The target was a DUF2281 domain-containing protein from Chloroflexota.

Target sequence: MAVAQPSVMFYEILDFLASLPTPEQIIAFKPSETLDQRLYYLLDQNQHDALTDEERSELDEFLRMNHFMNMLKIRMREKLAAS

Starting nanobody (VHH), numbered sequentially along the chain: QVQLVESGGGLVQAGGSLRLSCAVSGRSFRGLSVGWFRQAPGKEREFVAGINGVLGDKYVADSAKGRFTISRDNAKNSVYLQMDSLKPEDTALYYCAAPRFVFFFIQPDEDDYDYWGQGTQVTVSS

Predicted complex (target, then binder):
Amino acid sequence: MAVAQPSVMFYEILDFLASLPTPEQIIAFKPSETLDQRLYYLLDQNQHDALTDEERSELDEFLRMNHFMNMLKIRMREKLAAS
Amino acid sequence: QVQLVESGGGLVQAGGSLRLSCAVSGRSFRGLSVGWFRQAPGKEREFVAGINGVLGDKYVADSAKGRFTISRDNAKNSVYLQMDSLKPEDTALYYCAAPRFVFFFIQPDEDDYDYWGQGTQVTVSS
């Protein structure tokens, strides 16, 4: 069984973080409009129990990356508040 | 396009309670983050509380902690701000707002919110 390729969202976040953003830039980070529309689609399909297996895997990755970024943003807000 | 409609404002005595509602229409409510802001006369609009649409994480401004509770009801496409132990300083026009992006955590900066309701007046008398 081949290892699943990471999503475009994973690489978008990876490239962003590799640019060495400031805490303020991290807090302000937003995905592309295309990726956001994709997330809308996947959430809507999930609400209607209409996801394919591949779409389920993609949605799960979106949720993990969303959680990761939210936690990172929390840490950045804490960092700025401590300075 | 997203439409936000606030309700539940009114006149209440200090120490009282109100529940504000923000009804969302025009696109899927699931995944939509909602924030509550308020603006008192002569003051800048300020963040009160927010709820993340994907994971349901909440963030309440320090001025409202312990007194205000934010919640969401996906079946009714609504977000609620329960306001307890109200003070005259809470008198303001209260707005709900939503960003156009689903992905992000609660942002206290009003510039990150693209859709705004008309506001509902809360007046707290002594």

All structures and outcomes here are computed predictions, with no affinity measurements behind them.

The first step, R100A/V102F/F104Y/D112N, ranked lower than the starting nanobody, which remained the working design. These CDR3 swaps removed two charges, added an aromatic ring and put a hydroxyl on another. Neither version could be placed reliably on the target, so contacts could not explain the drop.

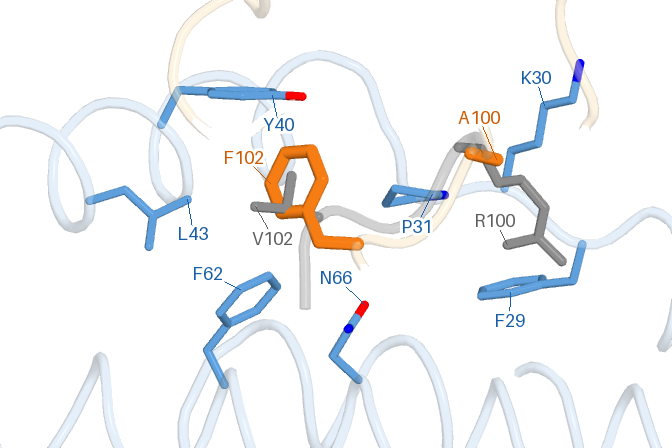
V102F and R100A near target F29, K30, P31, Y40 and F62, with the old binder laid onto the new pose (old side chains gray, new ones orange, target residues blue). Only one of the repeated predictions is pictured each time, with dashes for its possible hydrogen bonds; the text goes by what most predictions agree on, which may be fewer bonds.

D109E, also in CDR3, left the ranking about the same and was not kept. The swap lengthened an acidic side chain by one methylene while preserving its charge, and the binding mode stayed uncertain.

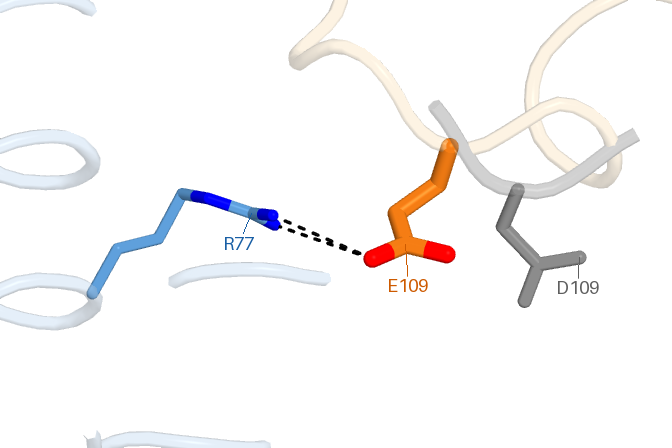
D109E beside target R77.

With F103L, the nanobody ranked roughly level with the start, which was retained. Exchanging this CDR3 ring for a smaller, branched hydrophobe was not enough by itself to define a position on the target.

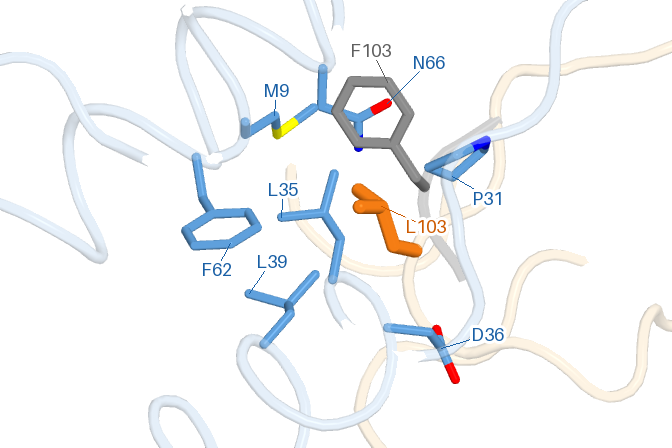
F103L among target M9, P31, L35, D36, L39, F62 and N66.

R27K/R30K/R100D/F104N made no appreciable difference to the ranking and was set aside, although it did yield an interpretable complex. In CDR1, K27 grazed target Y40 and K30 rested against target Q47. In CDR3, N104 formed a backbone hydrogen bond with target N66, while D100 found no consistent partner.

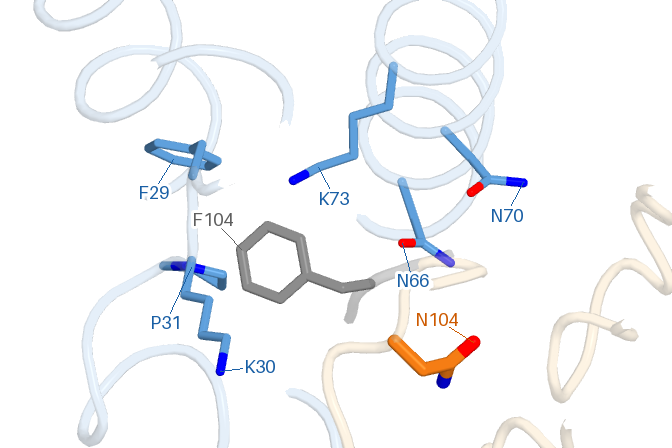
F104N with target F29, K30, P31, N66, N70 and K73.

G31L/F103L/I106T ranked higher and became the working design. In the now well-defined complex, CDR1 residue L31 lay against target Y40 and L43. Binder L103 occupied a largely hydrophobic patch formed by target M9, P31, L35, L39 and N66, with a backbone hydrogen bond to D36. Binder T106 met target N70 and K73 and hydrogen-bonded to R77, which an isoleucine side chain cannot do. Since F103L alone had been neutral, the gain probably required at least one of the other swaps.

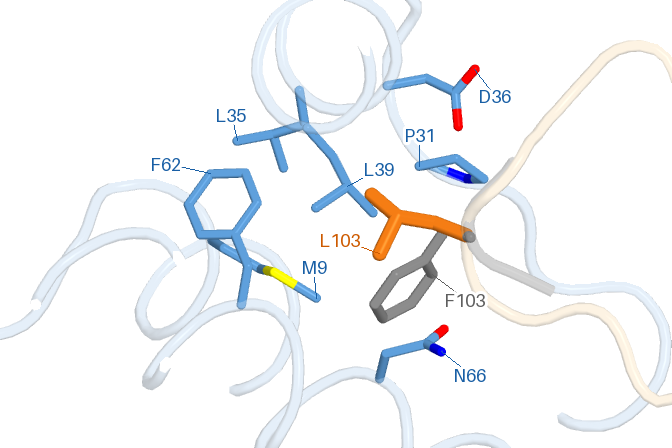
F103L and the surrounding target residues M9, P31, L35, D36 and L39.

The single CDR3 swap V102W ranked lower. Binder V102 had contacted target L39 and Y40 and made a backbone hydrogen bond to D36, whereas the tryptophan variant had no dependable placement. The indole may have been too bulky for a stretch of loop lying so close to the target helix.

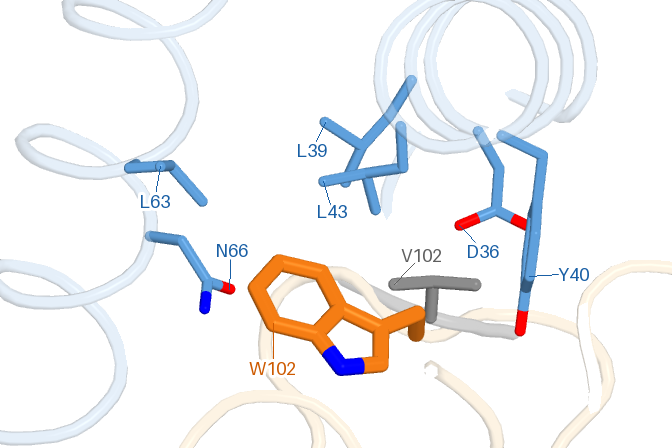
V102W near target D36, L39, Y40 and L43.

L103T/F104L/T106S ranked lower than the working design. All three CDR3 side chains shrank, and the complex became uncertain. Binder F104 had been nestled among target M9, I13, F29, K30, P31, N66 and M69, with a backbone hydrogen bond to N66. Poorer filling of the hydrophobic surface under binder positions 103 and 104 was a plausible cause, though no swap was isolated.

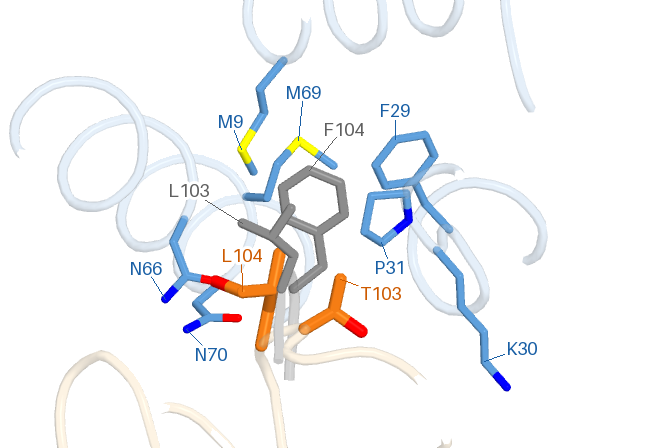
F104L and L103T with target M9, F29, K30, P31, N66 and M69.

On its own, P99R lowered the ranking. This CDR3 proline had made no persistent contact with the target, yet replacing it left the binding mode unresolved. Proline restricts the backbone, so an indirect effect on the loop in this particular sequence was possible, but the contacts offered no explanation.

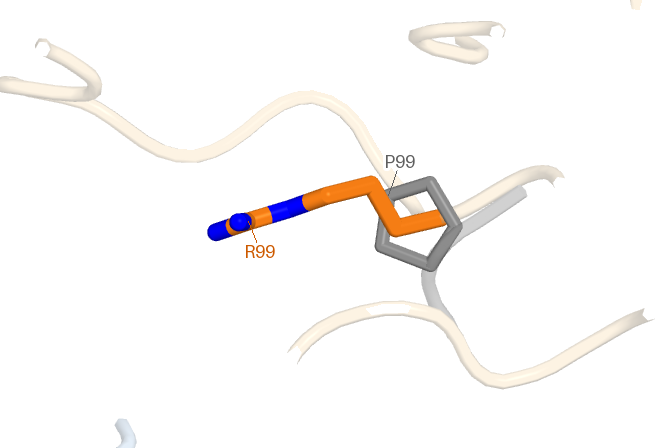
P99R, with the variant laid onto the earlier design's pose and no target residue close enough to draw.

The next step, L31G/V54L/F101I, ranked about level and was not carried forward. Binder G31 only brushed target L43, where leucine had covered both Y40 and L43. In CDR3, I101 kept the contact with target D36 but lost P31. Conversely, CDR2 residue L54 pressed against target L39, L43, L63 and N66, whereas valine had merely skimmed L43 and L63. Elsewhere, binder L103 gained target F62, while binder D109 and D112 lost their salt bridges to target R77. Gains and losses may have offset each other.

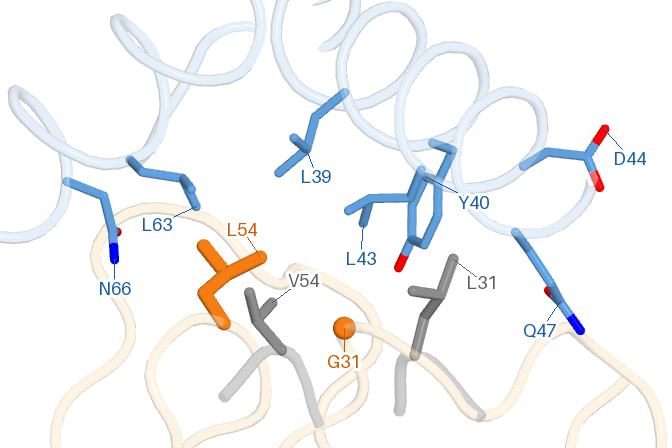
V54L and L31G near target L39, Y40, L43, L63 and N66.

F105N/Q107L/P108L ranked higher, and all three CDR3 swaps entered the working design. The contacts did not show why. Binder N105 kept the backbone hydrogen bond that F105 had made to target N70, positions 107 and 108 had no stable partner before or after, and the salt bridge from binder D112 to target R77 disappeared. Removing a ring that lacked target packing, or releasing the proline's constraint, might have suited the bound loop.

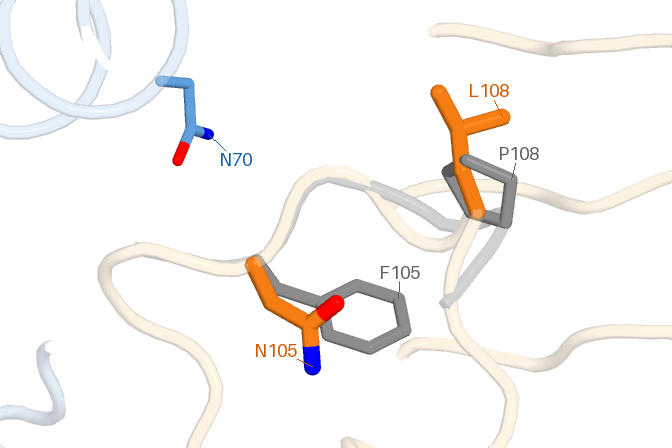
F105N and P108L with target N70.

For R100L/L103E/F104W/D112N, the ranking was far lower, and no reliable complex emerged. Binder R100 and D112 had only grazed target D36 and K30, respectively, whereas L103 and F104 formed the hydrophobic center of the interface. Burying a carboxylate at 103 would be costly, and tryptophan might have overfilled the space at 104. These were the likelier causes, although the four swaps were not separated.

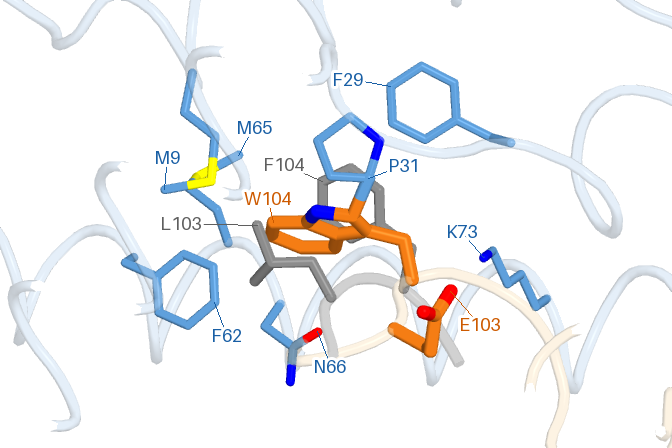
F104W and L103E among target M9, F29, P31, F62, M65, N66 and K73.

R30S/N52Q/K58T/D109E ranked on a par with the working design, which stayed in place. Shortening CDR1 residue 30 removed its contact with target Q47. In CDR2, Q52 just reached target N66, and position 58 remained unengaged. Binder E109 preserved the salt bridge to target R77 and also lay against that residue. Elsewhere, binder L55 gained target L63 and binder D112 regained its bridge to R77, but binder V102 lost its backbone hydrogen bond to target D36.

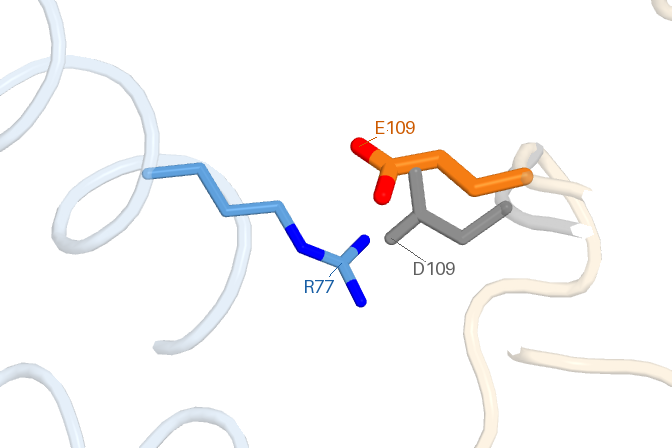
D109E beside target R77, with the old binder laid onto the new pose.

L103F/N105F/T106I, which restored three starting residues in CDR3, ranked lower. Binder F103 occupied much the same patch as leucine, and F105 spread over target F29, P31, N66, M69, N70 and K73, overlapping the surface used by binder F104. Meanwhile, F104 lost target M9 and I13, and binder F101 lost target P31. Binder I106 touched target N70 and I74 but gave up the hydrogen bond to R77. Although binder L55 gained target L63 and H67, the added rings may have drawn F104 out of its seat at a greater cost.

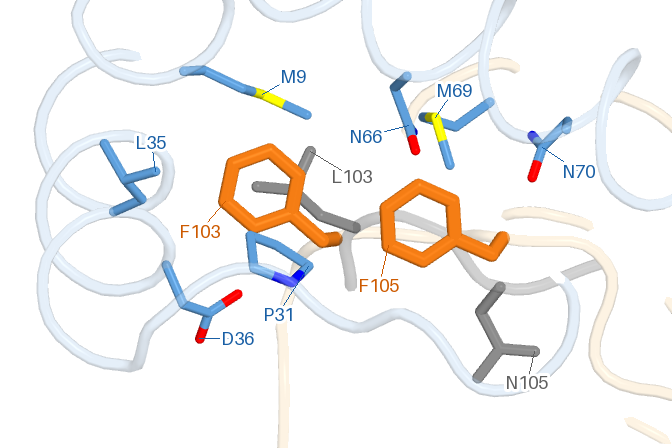
L103F and N105F with target M9, P31, L35, D36, N66, M69 and N70.

A lower ranking followed N105T/T106S/D109E. Binder T105 kept only a glancing contact with target N70 in place of the backbone hydrogen bond, and S106 no longer held target N70, K73 or R77. Binder E109 maintained the salt bridge to R77, which pointed toward the other two swaps. Serine retains threonine's hydroxyl, so the missing methyl may have mattered for packing and for orienting that group.

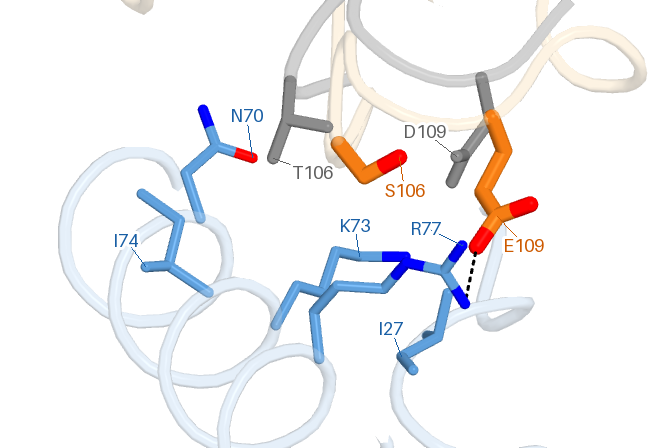
T106S and D109E near target I27, N70, K73, I74 and R77.

L31P/L103F/T106I left the ranking essentially unchanged and was not adopted. Proline at binder position 31 still contacted target Y40 and L43. Binder F103 moved to target L39, Y40, L43 and F62, and I106 traded the hydrogen bond for packing across target N70, K73, I74 and R77. Binder R27 lost target Y40, and binder V102 lost its backbone bond to target D36. Thus F103 and I106 were tolerated here, suggesting that their earlier poor showing depended on the accompanying residues, perhaps F105.

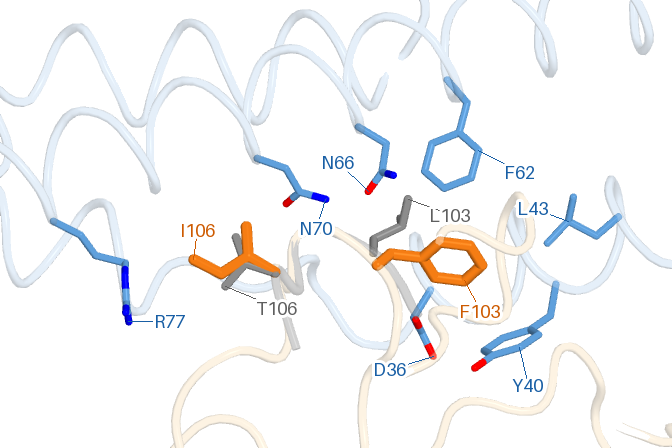
L103F and T106I with target D36, Y40, L43, F62, N66, N70 and R77.

The variant carrying S28Q/L103F/N105L/D109N ranked far lower and could not be positioned with confidence. In the working design, binder S28 in CDR1 and N105 had made backbone hydrogen bonds to target Y40 and N70, respectively, and binder D109 had paired with target R77. Asparagine cannot form that salt bridge, and added hydrophobic bulk on both sides of binder F104 may have disturbed the loop. The individual contributions remained unknown.

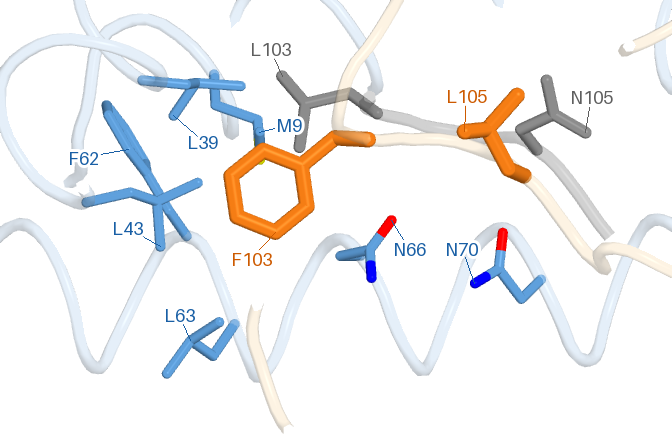
L103F and N105L near target M9, L39, L43, F62, N66 and N70.

L31S/F104H/D112Y sent the ranking far lower, leaving the interface undefined. Serine removed the hydrophobic side chain that had covered target Y40 and L43, and histidine put a smaller, polar ring where phenylalanine had met target M9, I13, F29 and M69. Because binder D112 had been only marginally engaged, lost nonpolar packing seemed the more likely explanation.

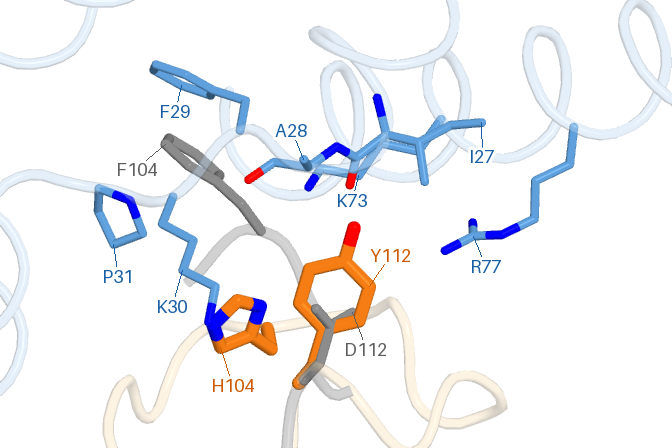
F104H and D112Y near target F29, K30, P31, K73 and R77, with the variant laid onto the earlier design's pose.

S28T/L55G/P99R/D109E ranked far higher and became the working design. The nanobody shifted on the target, bringing CDR2 into play: V54 settled against target L63, and D57 contacted and hydrogen-bonded to target H67. Binder G55 lightly touched L63, where leucine had lacked a steady partner, and its small size and flexibility may have permitted this approach. Binder E109 kept the salt bridge to target R77. In exchange, binder position 28 lost its backbone bond to target Y40, R27 lost its contact with Y40, and F101 left target P31 and D36. Binder R99, unfavorable alone in an earlier background, had no lasting target contact. No single swap could be credited.

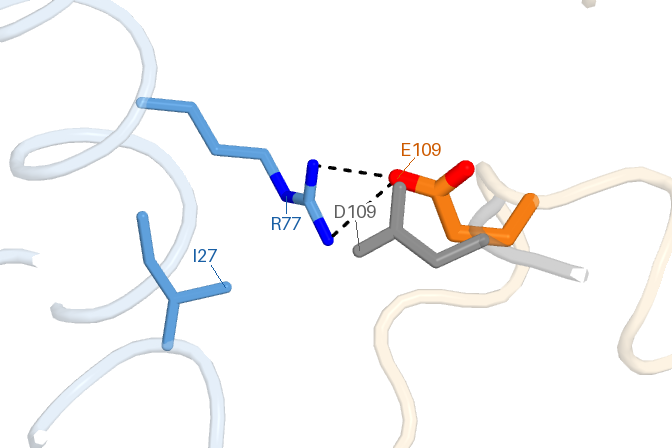
D109E with target I27 and R77.

N52Q, made alone in CDR2, ranked higher and was kept. Asparagine had skimmed target N66 and N70, glutamine skimmed only N70, and binder Y59 lost its packing against N70, so the contacts did not account for the gain. The same swap had earlier belonged to a neutral combination, where its partners or the different pose may have masked its effect.

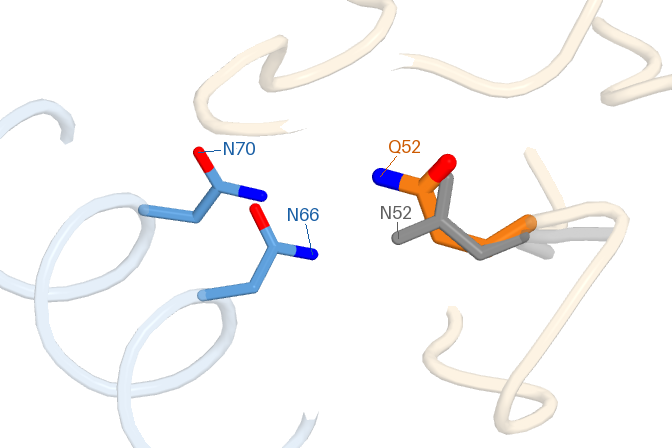
N52Q near target N66 and N70.

This working design was the best overall and ranked far higher than the start, with a confidently predicted interface. It carried S28T/G31L/N52Q/L55G/P99R/F103L/F105N/I106T/Q107L/P108L/D109E.

Final sequence: QVQLVESGGGLVQAGGSLRLSCAVSGRTFRLLSVGWFRQAPGKEREFVAGIQGVGGDKYVADSAKGRFTISRDNAKNSVYLQMDSLKPEDTALYYCAARRFVLFNTLLEEDDYDYWGQGTQVTVSS

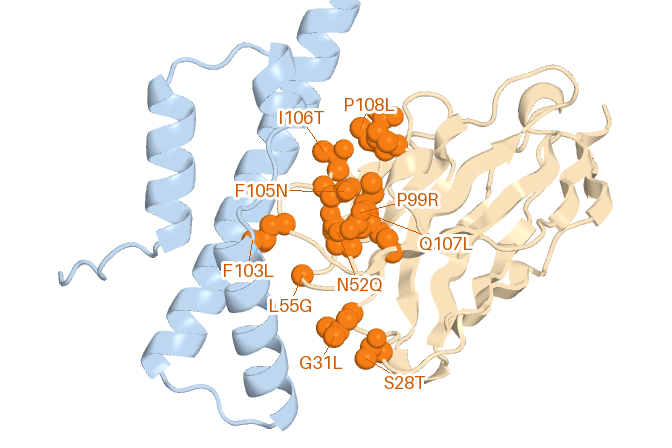
The whole final complex, with the target pale blue, the binder pale orange and side chains that differ from the start shown as orange spheres.

Overall, the predictions favored a binder centered on two hydrophobic CDR3 residues: leucine at 103 against target M9, P31, L35 and L39, and phenylalanine at 104 among target M9, I13, F29, P31 and M69. Backbone hydrogen bonds secured this segment, from binder F104 to target N66 and K73 and from binder N105 to target N70. Threonine suited position 106, against target N70 and K73, with isoleucine tolerated in one setting. An acidic residue at 109, either aspartate or glutamate, paired with target R77, which binder L108 also contacted in the final model.

Around that center, the favored design placed binder L31 on target Y40, R100 in a salt bridge with target D36, and F101 against target L39 and L63. Its CDR2 combined glycine at 55 and glutamine at 52 with a hydrophobe at 54 for target L43 and L63, D57 for target H67, and Y59, which hydrogen-bonded to target N70 and lay against M71 and I74. The predictions disfavored tryptophan at 102, as well as combinations that put polar residues at 103, replaced F104, flanked it with large hydrophobes at both 103 and 105, trimmed 106 to serine or neutralized 109. Most of these preferences came from grouped swaps, so they are best treated as dependent on the surrounding sequence.